Mutations at the interface of a nanobody with a formaldehyde-activating enzyme

An arginine in a loop is the most distinctive residue of this site on the glutathione-dependent formaldehyde-activating enzyme of Vibrio ruber. Nearby strands add phenylalanines and lysines. All structures and binding effects described here were computed, so they are plausible estimates and not measurements.

Target sequence: MSHFQGSCLCHSVRYELVGELQKFFLCHCQRCRKETGSAHAANLFIKPTTFDWRSGADLVKTYHHPDSRYVKSFCQNCGSAVPSVIDHTMIVLPAGSLDSDLPLTPDANIFTDSQANWSKHSGSLPSFAQLPE

Starting nanobody: QVKLEESGGGLVQAGGSLRLSCAASGSTLFIFTMGWFRQAPGKEREFVADIYWKDGSTYYADSVKGRFTIYRDNYKNTVYLQMNSLKPEDTAVYYCNAEPFADYEYYWGQGTQVTVSS

Predicted complex (target, then binder):
Amino acid sequence: MSHFQGSCLCHSVRYELVGELQKFFLCHCQRCRKETGSAHAANLFIKPTTFDWRSGADLVKTYHHPDSRYVKSFCQNCGSAVPSVIDHTMIVLPAGSLDSDLPLTPDANIFTDSQANWSKHSGSLPSFAQLPE
Amino acid sequence: QVKLEESGGGLVQAGGSLRLSCAASGSTLFIFTMGWFRQAPGKEREFVADIYWKDGSTYYADSVKGRFTIYRDNYKNTVYLQMNSLKPEDTAVYYCNAEPFADYEYYWGQGTQVTVSS
């Protein structure tokens, strides 16, 4: 059983989740790439015990993608992703919304057959602690 | 992908019992839940029951609580729905469903007819 706390970018939406982490996936499917505007989504799949919007519940909007079980919840003020309910028993938590430093390691990259060509070699790129000099 | 195969439907009198089964094949290692939905003529598909694959926790629609029991075979990728005290309003096509982690496609069986006569 783990405690998860997080917020949207503007801090108007805050949440607390107690539950059991089932999987942590980096998903490269086209849907996740479009939803994030990035190479992949980083999602925690959690069986919840309790979930509370600590603030800003009225700012949370949910998009239901047609012909799928895919949903995205986000703060309507700043657009950033917050946890969403896939069904009555599972919460999908965007890892980037976490405010606590949890010792989490992704379980896998998934759907890499759909990954963007521009992201295939990111591990070999130069690294800078701040902007490149 | 996940392939689902249902069986066990049929005609039964009110107060009777049926057991449905659903076998999953294909990419079954990442199944999060398996369960059952039903659709009566002219109505939308509605949730009946599901079971968490890892720990066996179950959830039921209020309309079937106490009458229906969902369970799984620990040695197979098979889920069962025991339906007791059947009522005419339980008449529907029953669909098996599987929900894998992070695969947001719908996975349905072909459906099996359950008809409860008064």
């Amino acid at each position: 059983m783990s405690h998860f706390q997080g917020s949207c970018l503007c801090h108007s939406v805050r949440y607390e989740l107690v539950g059991e982490l089932q999987k942590f996936f980096l998903c490269h499917c086209q849907r996740c790439r479009k939803e994030t505007g990035s190479a992949h989504a980083a999602n925690l799949f959690i069986k919840p015990t309790t979930f509370d919007w600590r603030s800003g519940a009225d700012l949370v909007k949910t998009y239901h993608h047609p012909d799928s079980r895919y949903v995205k919840s986000f703060c309507q003020n700043c657009g950033s992703a917050v946890p969403s309910v896939i069904d009555h028993t599972m919460i999908v938590l965007p890892a980037g919304s976490l405010d606590s430093d949890l010792p989490l390691t992704p379980d896998a990259n998934i759907f890499t057959d759909s990954q963007a060509n521009w992201s295939k070699h990111s591990g070999s790129l130069p690294s800078f602690a701040q902007l490149p000099e | 992908q996940v392939k689902l195969e249902e069986s066990g439907g049929g005609l039964v009198q009110a107060g009777g019992s049926l057991r449905l089964s659903c076998a999953a094949s294909g990419s079954t290692l990442f199944i999060f839940t398996m369960g059952w939905f039903r659709q009566a003529p002219g109505k939308e598909r509605e949730f009946v029951a599901d079971i968490y694959w890892k720990d066996g926790s179950t959830y039921y629609a209020d309309s079937v609580k106490g009458r229906f029991t969902i369970y799984r075979d620990n040695y197979k990728n098979t889920v069962y729905l025991q339906m007791n005290s059947l009522k005419p309003e339980d008449t529907a096509v029953y669909y098996c469903n599987a929900e894998p982690f992070a695969d947001y496609e719908y996975y349905w069986g072909q459906g099996t007819q359950v008809t409860v006569s008064s």

Residues are numbered sequentially along each chain, not by an antibody scheme. Every mutation was made in the nanobody, and each mutant was compared with the parent, the best design up to that point.

Mutant 1. T33N changed a CDR1 threonine that grazed target Thr89. Y104W changed a CDR3 tyrosine that lay against target Arg69, Tyr70 and Ile86 and formed a backbone hydrogen bond with Arg69. Predicted binding was about the same, and the parent was kept. Asn33 remained peripheral, while Trp104 preserved the tyrosine's contacts and also reached target Phe45, suggesting room for a larger ring but little reward for it.

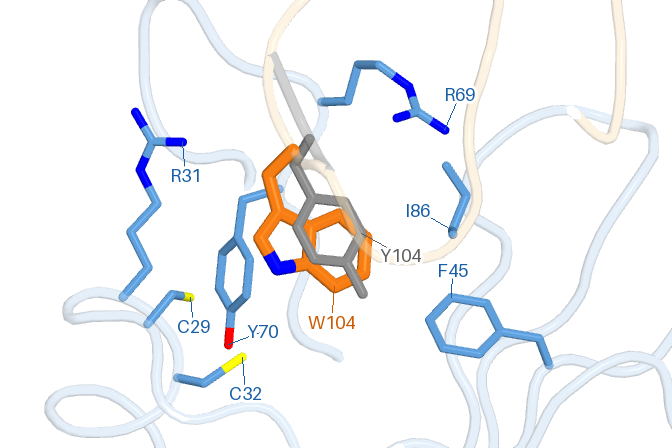
Y104W near target Phe45, Arg69, Tyr70 and Ile86, with the old side chain gray, the new one orange and target residues blue. The close-ups each come from a single predicted structure, whose polar contacts are dashed; the description keeps to bonds found in a majority of the models.

Mutant 2. F101Y and Y106F added one hydroxyl to CDR3 and removed another. Phe101 had rested on target Gln22, Lys23, Phe25 and Phe45, and Tyr106 on target Asp67, Ser68 and Arg69, with a hydrogen bond to the Ser68 backbone. The mutant was expected to bind much like the parent, which was retained. Both rings kept their packing, and the lost hydrogen bond appeared dispensable.

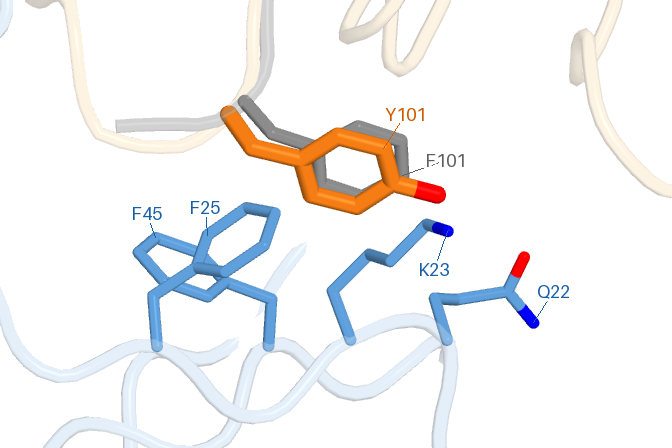
F101Y with target Gln22, Lys23, Phe25 and Phe45.

Mutant 3. D50N neutralized a CDR2 aspartate hydrogen-bonded to target His88, and Y104R replaced the ring beside target Arg69 and Tyr70. A far weaker binder was expected, and both mutations were discarded. The complex could not be modelled reliably. Repulsion between Arg104 and target Arg69 was a plausible cause, as was a poorer bond to His88.

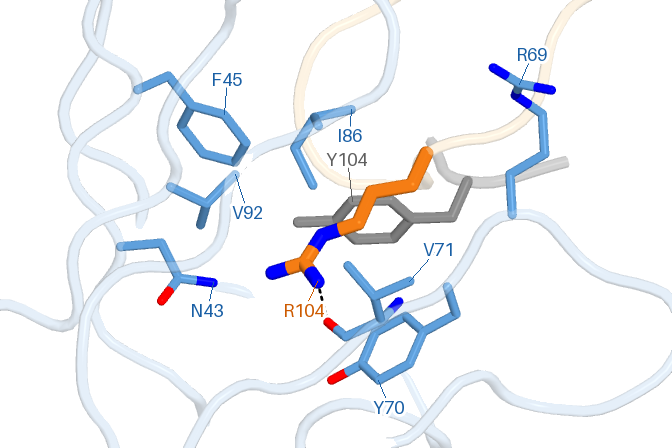
Y104R among target Phe45, Arg69, Tyr70 and Ile86.

Mutant 4. Y52Q and K54Q both lay in CDR2. Tyr52 had packed against target Lys47 and Thr89 and hydrogen-bonded to the latter, whereas Lys54 only brushed target Glu20 and Gln22. This mutant was expected to be a weaker binder and was dropped. Its position on the target was uncertain, but losing either the ring against Lys47 or the positive charge near Glu20 could have contributed.

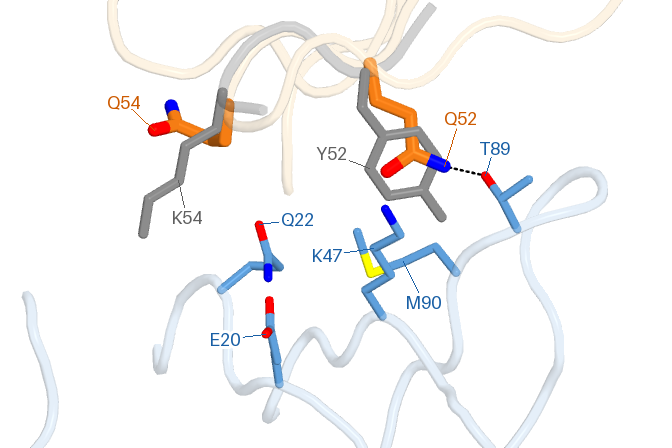
Y52Q and K54Q near target Glu20, Gln22, Lys47 and Thr89.

Mutant 5. Y52H was combined with E99W and F101W in CDR3. Tyr52 had contacted target Lys47 and Thr89, Glu99 had lain against target Arg69 near the like-charged Asp87, and Phe101 had covered target Phe25 and Phe45. The prediction was for weaker binding, so the parent stood. No dependable binding geometry emerged. The tryptophans may have crowded the site, or Arg69 may have missed its acidic neighbor.

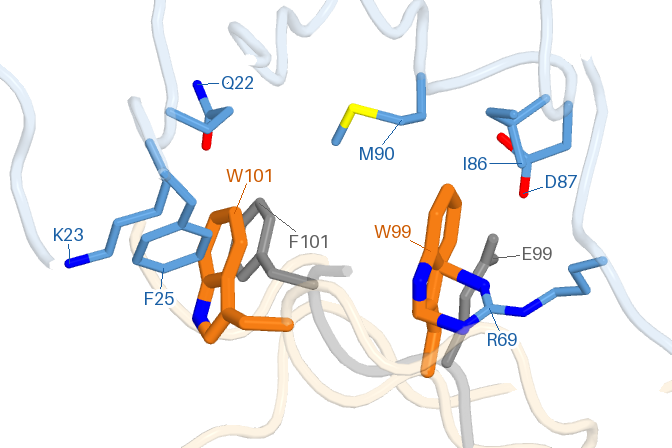
E99W and F101W with target Lys23, Phe25, Arg69 and Asp87.

Mutant 6. A102P altered the CDR3 alanine touching target Phe45, and Y106Q removed the ring lying along target Asp67 to Arg69. The pair was expected to give a much weaker binder and was not adopted. The model settled on no clear placement. Proline, which restricts the backbone and lacks an amide hydrogen, may have distorted the loop, although the lost ring could also have been responsible.

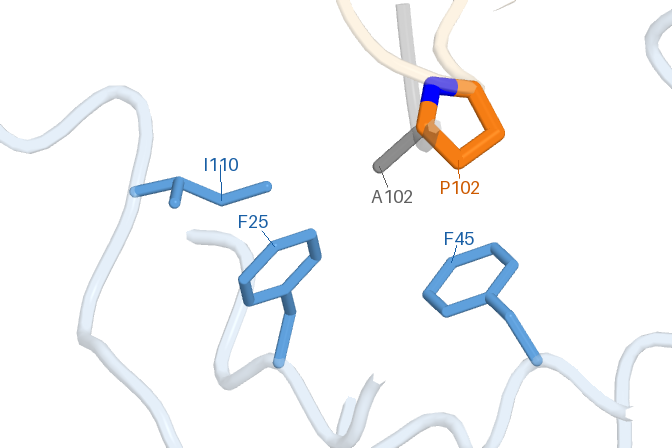
A102P beside target Phe25, Phe45 and Ile110.

Mutant 7. Y52H alone shortened the aromatic side chain that met target Lys47 and Thr89. Expected binding was essentially unchanged, and the parent stayed. His52 still packed on Lys47 and hydrogen-bonded to target Gln22 instead of Thr89, while Tyr104 lost contact with target Ile86. A smaller ring seemed sufficient, which pointed to the tryptophans as the problem in mutant 5.

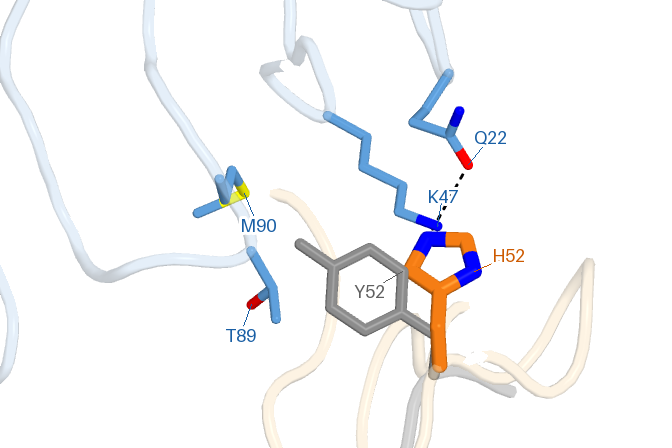
Y52H with target Gln22, Lys47, Thr89 and Met90.

Mutant 8. Y52H, F101I and Y106W replaced the rings that had contacted, respectively, target Lys47 and Thr89, the patch around target Phe25 and Phe45, and target Asp67 to Arg69. The mutant was expected to be a stronger binder and became the parent. His52 stayed on Lys47, Ile101 met target Lys23, Phe45 and Met90, and Trp106 covered Ser68 and Arg69. Nanobody Phe30 also gained contact with Lys23, and Ala102 with Phe25. The compact isoleucine may have let its neighbors settle closer, and tryptophan offers arginine a broad face to stack on. Since Y52H alone was neutral, the CDR3 mutations probably mattered, but their effects were not separated.

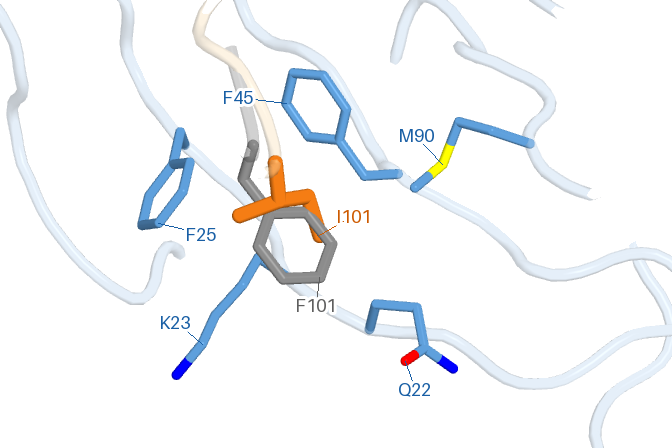
F101I with target Lys23, Phe25, Phe45 and Met90.

Mutant 9. F30L replaced a CDR1 ring resting on target Lys23 and Phe25. The mutant was expected to be neither a stronger nor a weaker binder, leaving the parent in place. Leu30 made only glancing contact with those residues, so the ring had apparently contributed little.

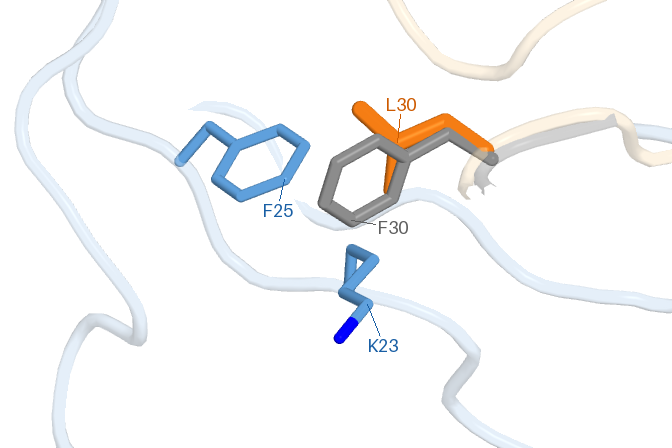
F30L next to target Lys23 and Phe25.

Mutant 10. F30L, again at target Lys23 and Phe25, was paired with F32N in CDR1, where Phe32 had come to lie against target Gln22, Lys47, Thr89 and Met90. A stronger binder was expected, and both mutations were carried forward. Asn32 hydrogen-bonded to Thr89 and retained contact with Met90. Leu30 stayed marginal, and framework Phe47 of the nanobody lost contact with target His88. Given mutant 9, the gain probably came from F32N, whose small amide may suit these largely polar surroundings.

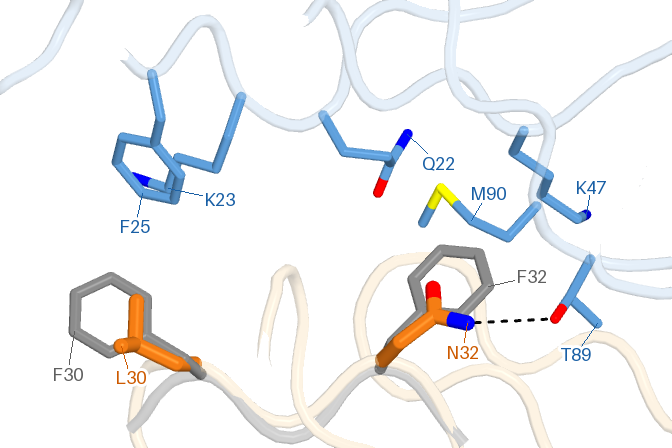
F30L and F32N with target Lys23, Phe25, Thr89 and Met90.

Mutant 11. S57R replaced the CDR2 serine hydrogen-bonded to target Lys47. Predicted binding fell sharply, and the mutation was rejected. No trustworthy complex was obtained, but exchanging a small hydrogen-bond acceptor for a long, positive side chain beside a lysine was a likely cause.

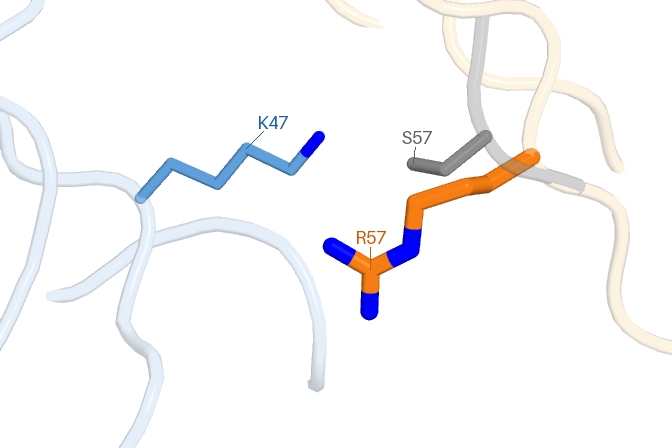
S57R beside target Lys47.

Mutant 12. I101S and A102P changed adjacent CDR3 residues, Ile101 on target Lys23 and Phe45, and Ala102 on target Phe25 and Phe45. The mutant was expected to be a far weaker binder and was set aside. Its placement was unresolved. Serine offers little to a nonpolar patch, and proline may again have disturbed the loop, though neither was tested alone.

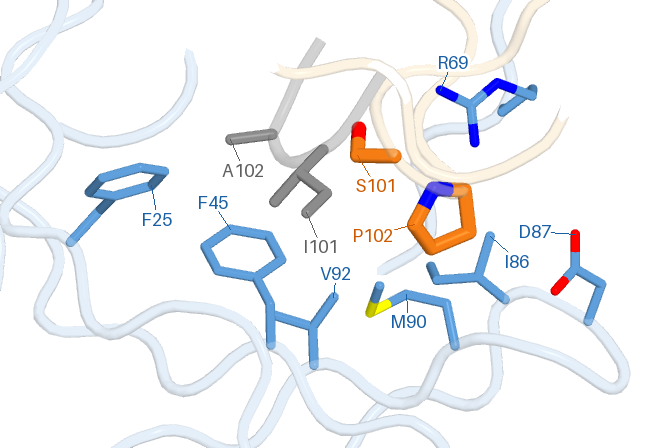
I101S and A102P laid onto the parent's pose, with target Phe25, Phe45, Arg69 and Met90.

Mutant 13. P100V replaced a CDR3 proline that by now scarcely reached target Arg69. This mutant was expected to be a stronger binder and took over as the parent. Val100 made no consistent target contact. Elsewhere, Leu30 packed against target Lys23 and Phe25, Glu99 gained a hydrogen bond to target Thr89, and Glu105 lost its salt bridge to target Arg31. The benefit was probably indirect, with a freer backbone letting the loops adjust.

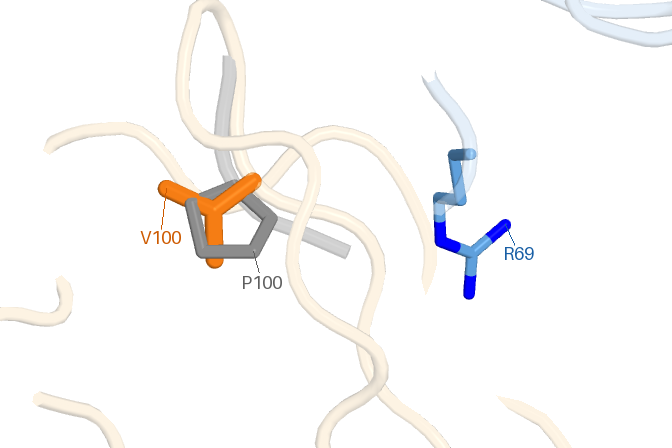
P100V near target Arg69.

Mutant 14. D55P removed a CDR2 aspartate that formed a salt bridge with target Lys47 while sitting near the like-charged target Glu20. The expected result was a much weaker binder, and the parent was kept. Pro55 made no lasting contact. Asn32 left target Thr89 and Met90 for Lys47, Thr33 lost Thr89, and His52 hydrogen-bonded to target His88 and Thr89. Losing the salt bridge and stiffening the loop probably outweighed any relief from repulsion.

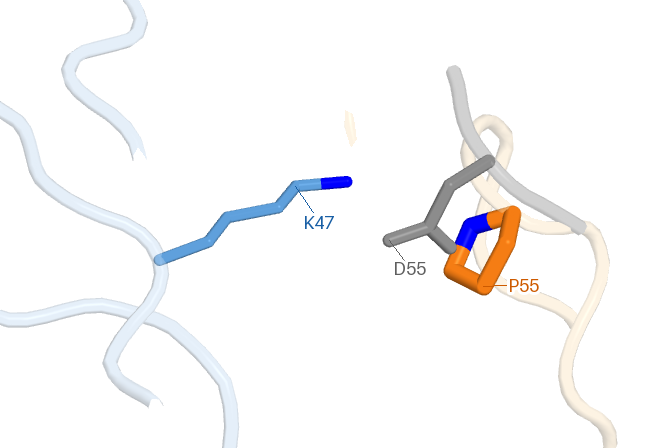
D55P beside target Lys47.

Mutant 15. S57N, Y104A and W106F changed the serine bonded to target Lys47 and the rings on target Arg69 and Tyr70 and on target Ser68 and Arg69. The combination was expected to be a far weaker binder and was not kept. Asn57 lost the hydrogen bond, but Ala104 retained its partners and backbone bond, and Phe106 added target Asp67. The contacts explained the drop only partly, and reduced aromatic surface around Arg69 may have added to it.

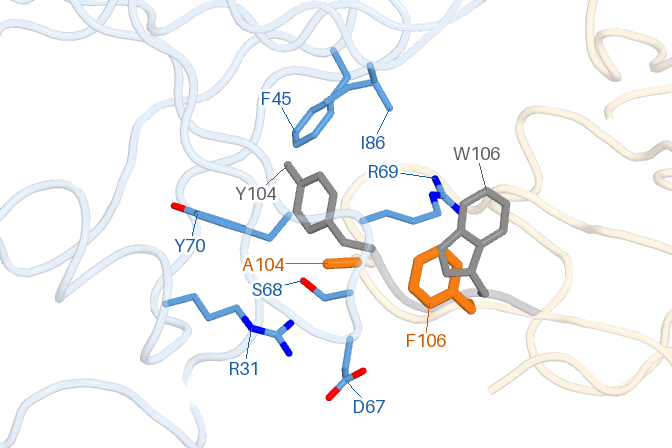
Y104A and W106F with target Asp67, Ser68, Arg69 and Tyr70.

Mutant 13 was the best design overall, carrying F30L, F32N, Y52H, P100V, F101I and Y106W. Its interface was modelled with confidence, and it was expected to be a far stronger binder than the starting nanobody.

Final nanobody: QVKLEESGGGLVQAGGSLRLSCAASGSTLLINTMGWFRQAPGKEREFVADIHWKDGSTYYADSVKGRFTIYRDNYKNTVYLQMNSLKPEDTAVYYCNAEVIADYEWYWGQGTQVTVSS

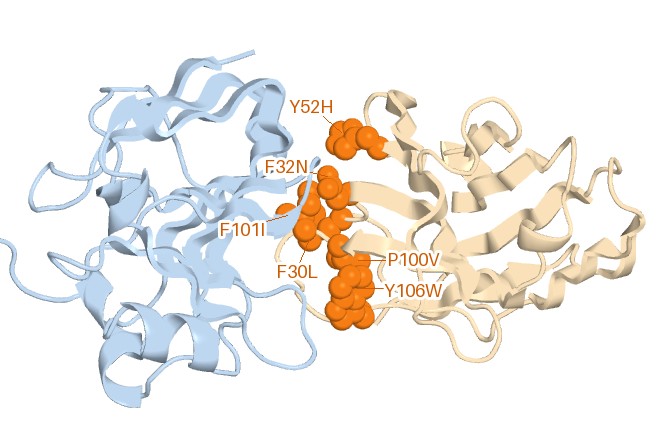
The final complex, with the target pale blue, the nanobody pale orange and side chains that differ from the start as orange spheres.

The predictions favored surrounding target Arg69 with aromatic residues at nanobody positions 104 and 106, a backbone hydrogen bond from 104 and a salt bridge from Glu99. The patch around target Phe25 and Phe45 suited nonpolar Ile101 and small Ala102, with valine preferred to proline at 100. Target Lys47 was best served by acidic Asp55, small Ser57 and a ring at 52, while target His88 and Thr89 took hydrogen bonds from Asp50 and Asn32. The predictions argued against proline at 55 and arginine at 57. On the less direct evidence of combined mutations, they also disfavored proline at 102, paired tryptophans at 99 and 101, and loss of the rings at 52, 104 or 106.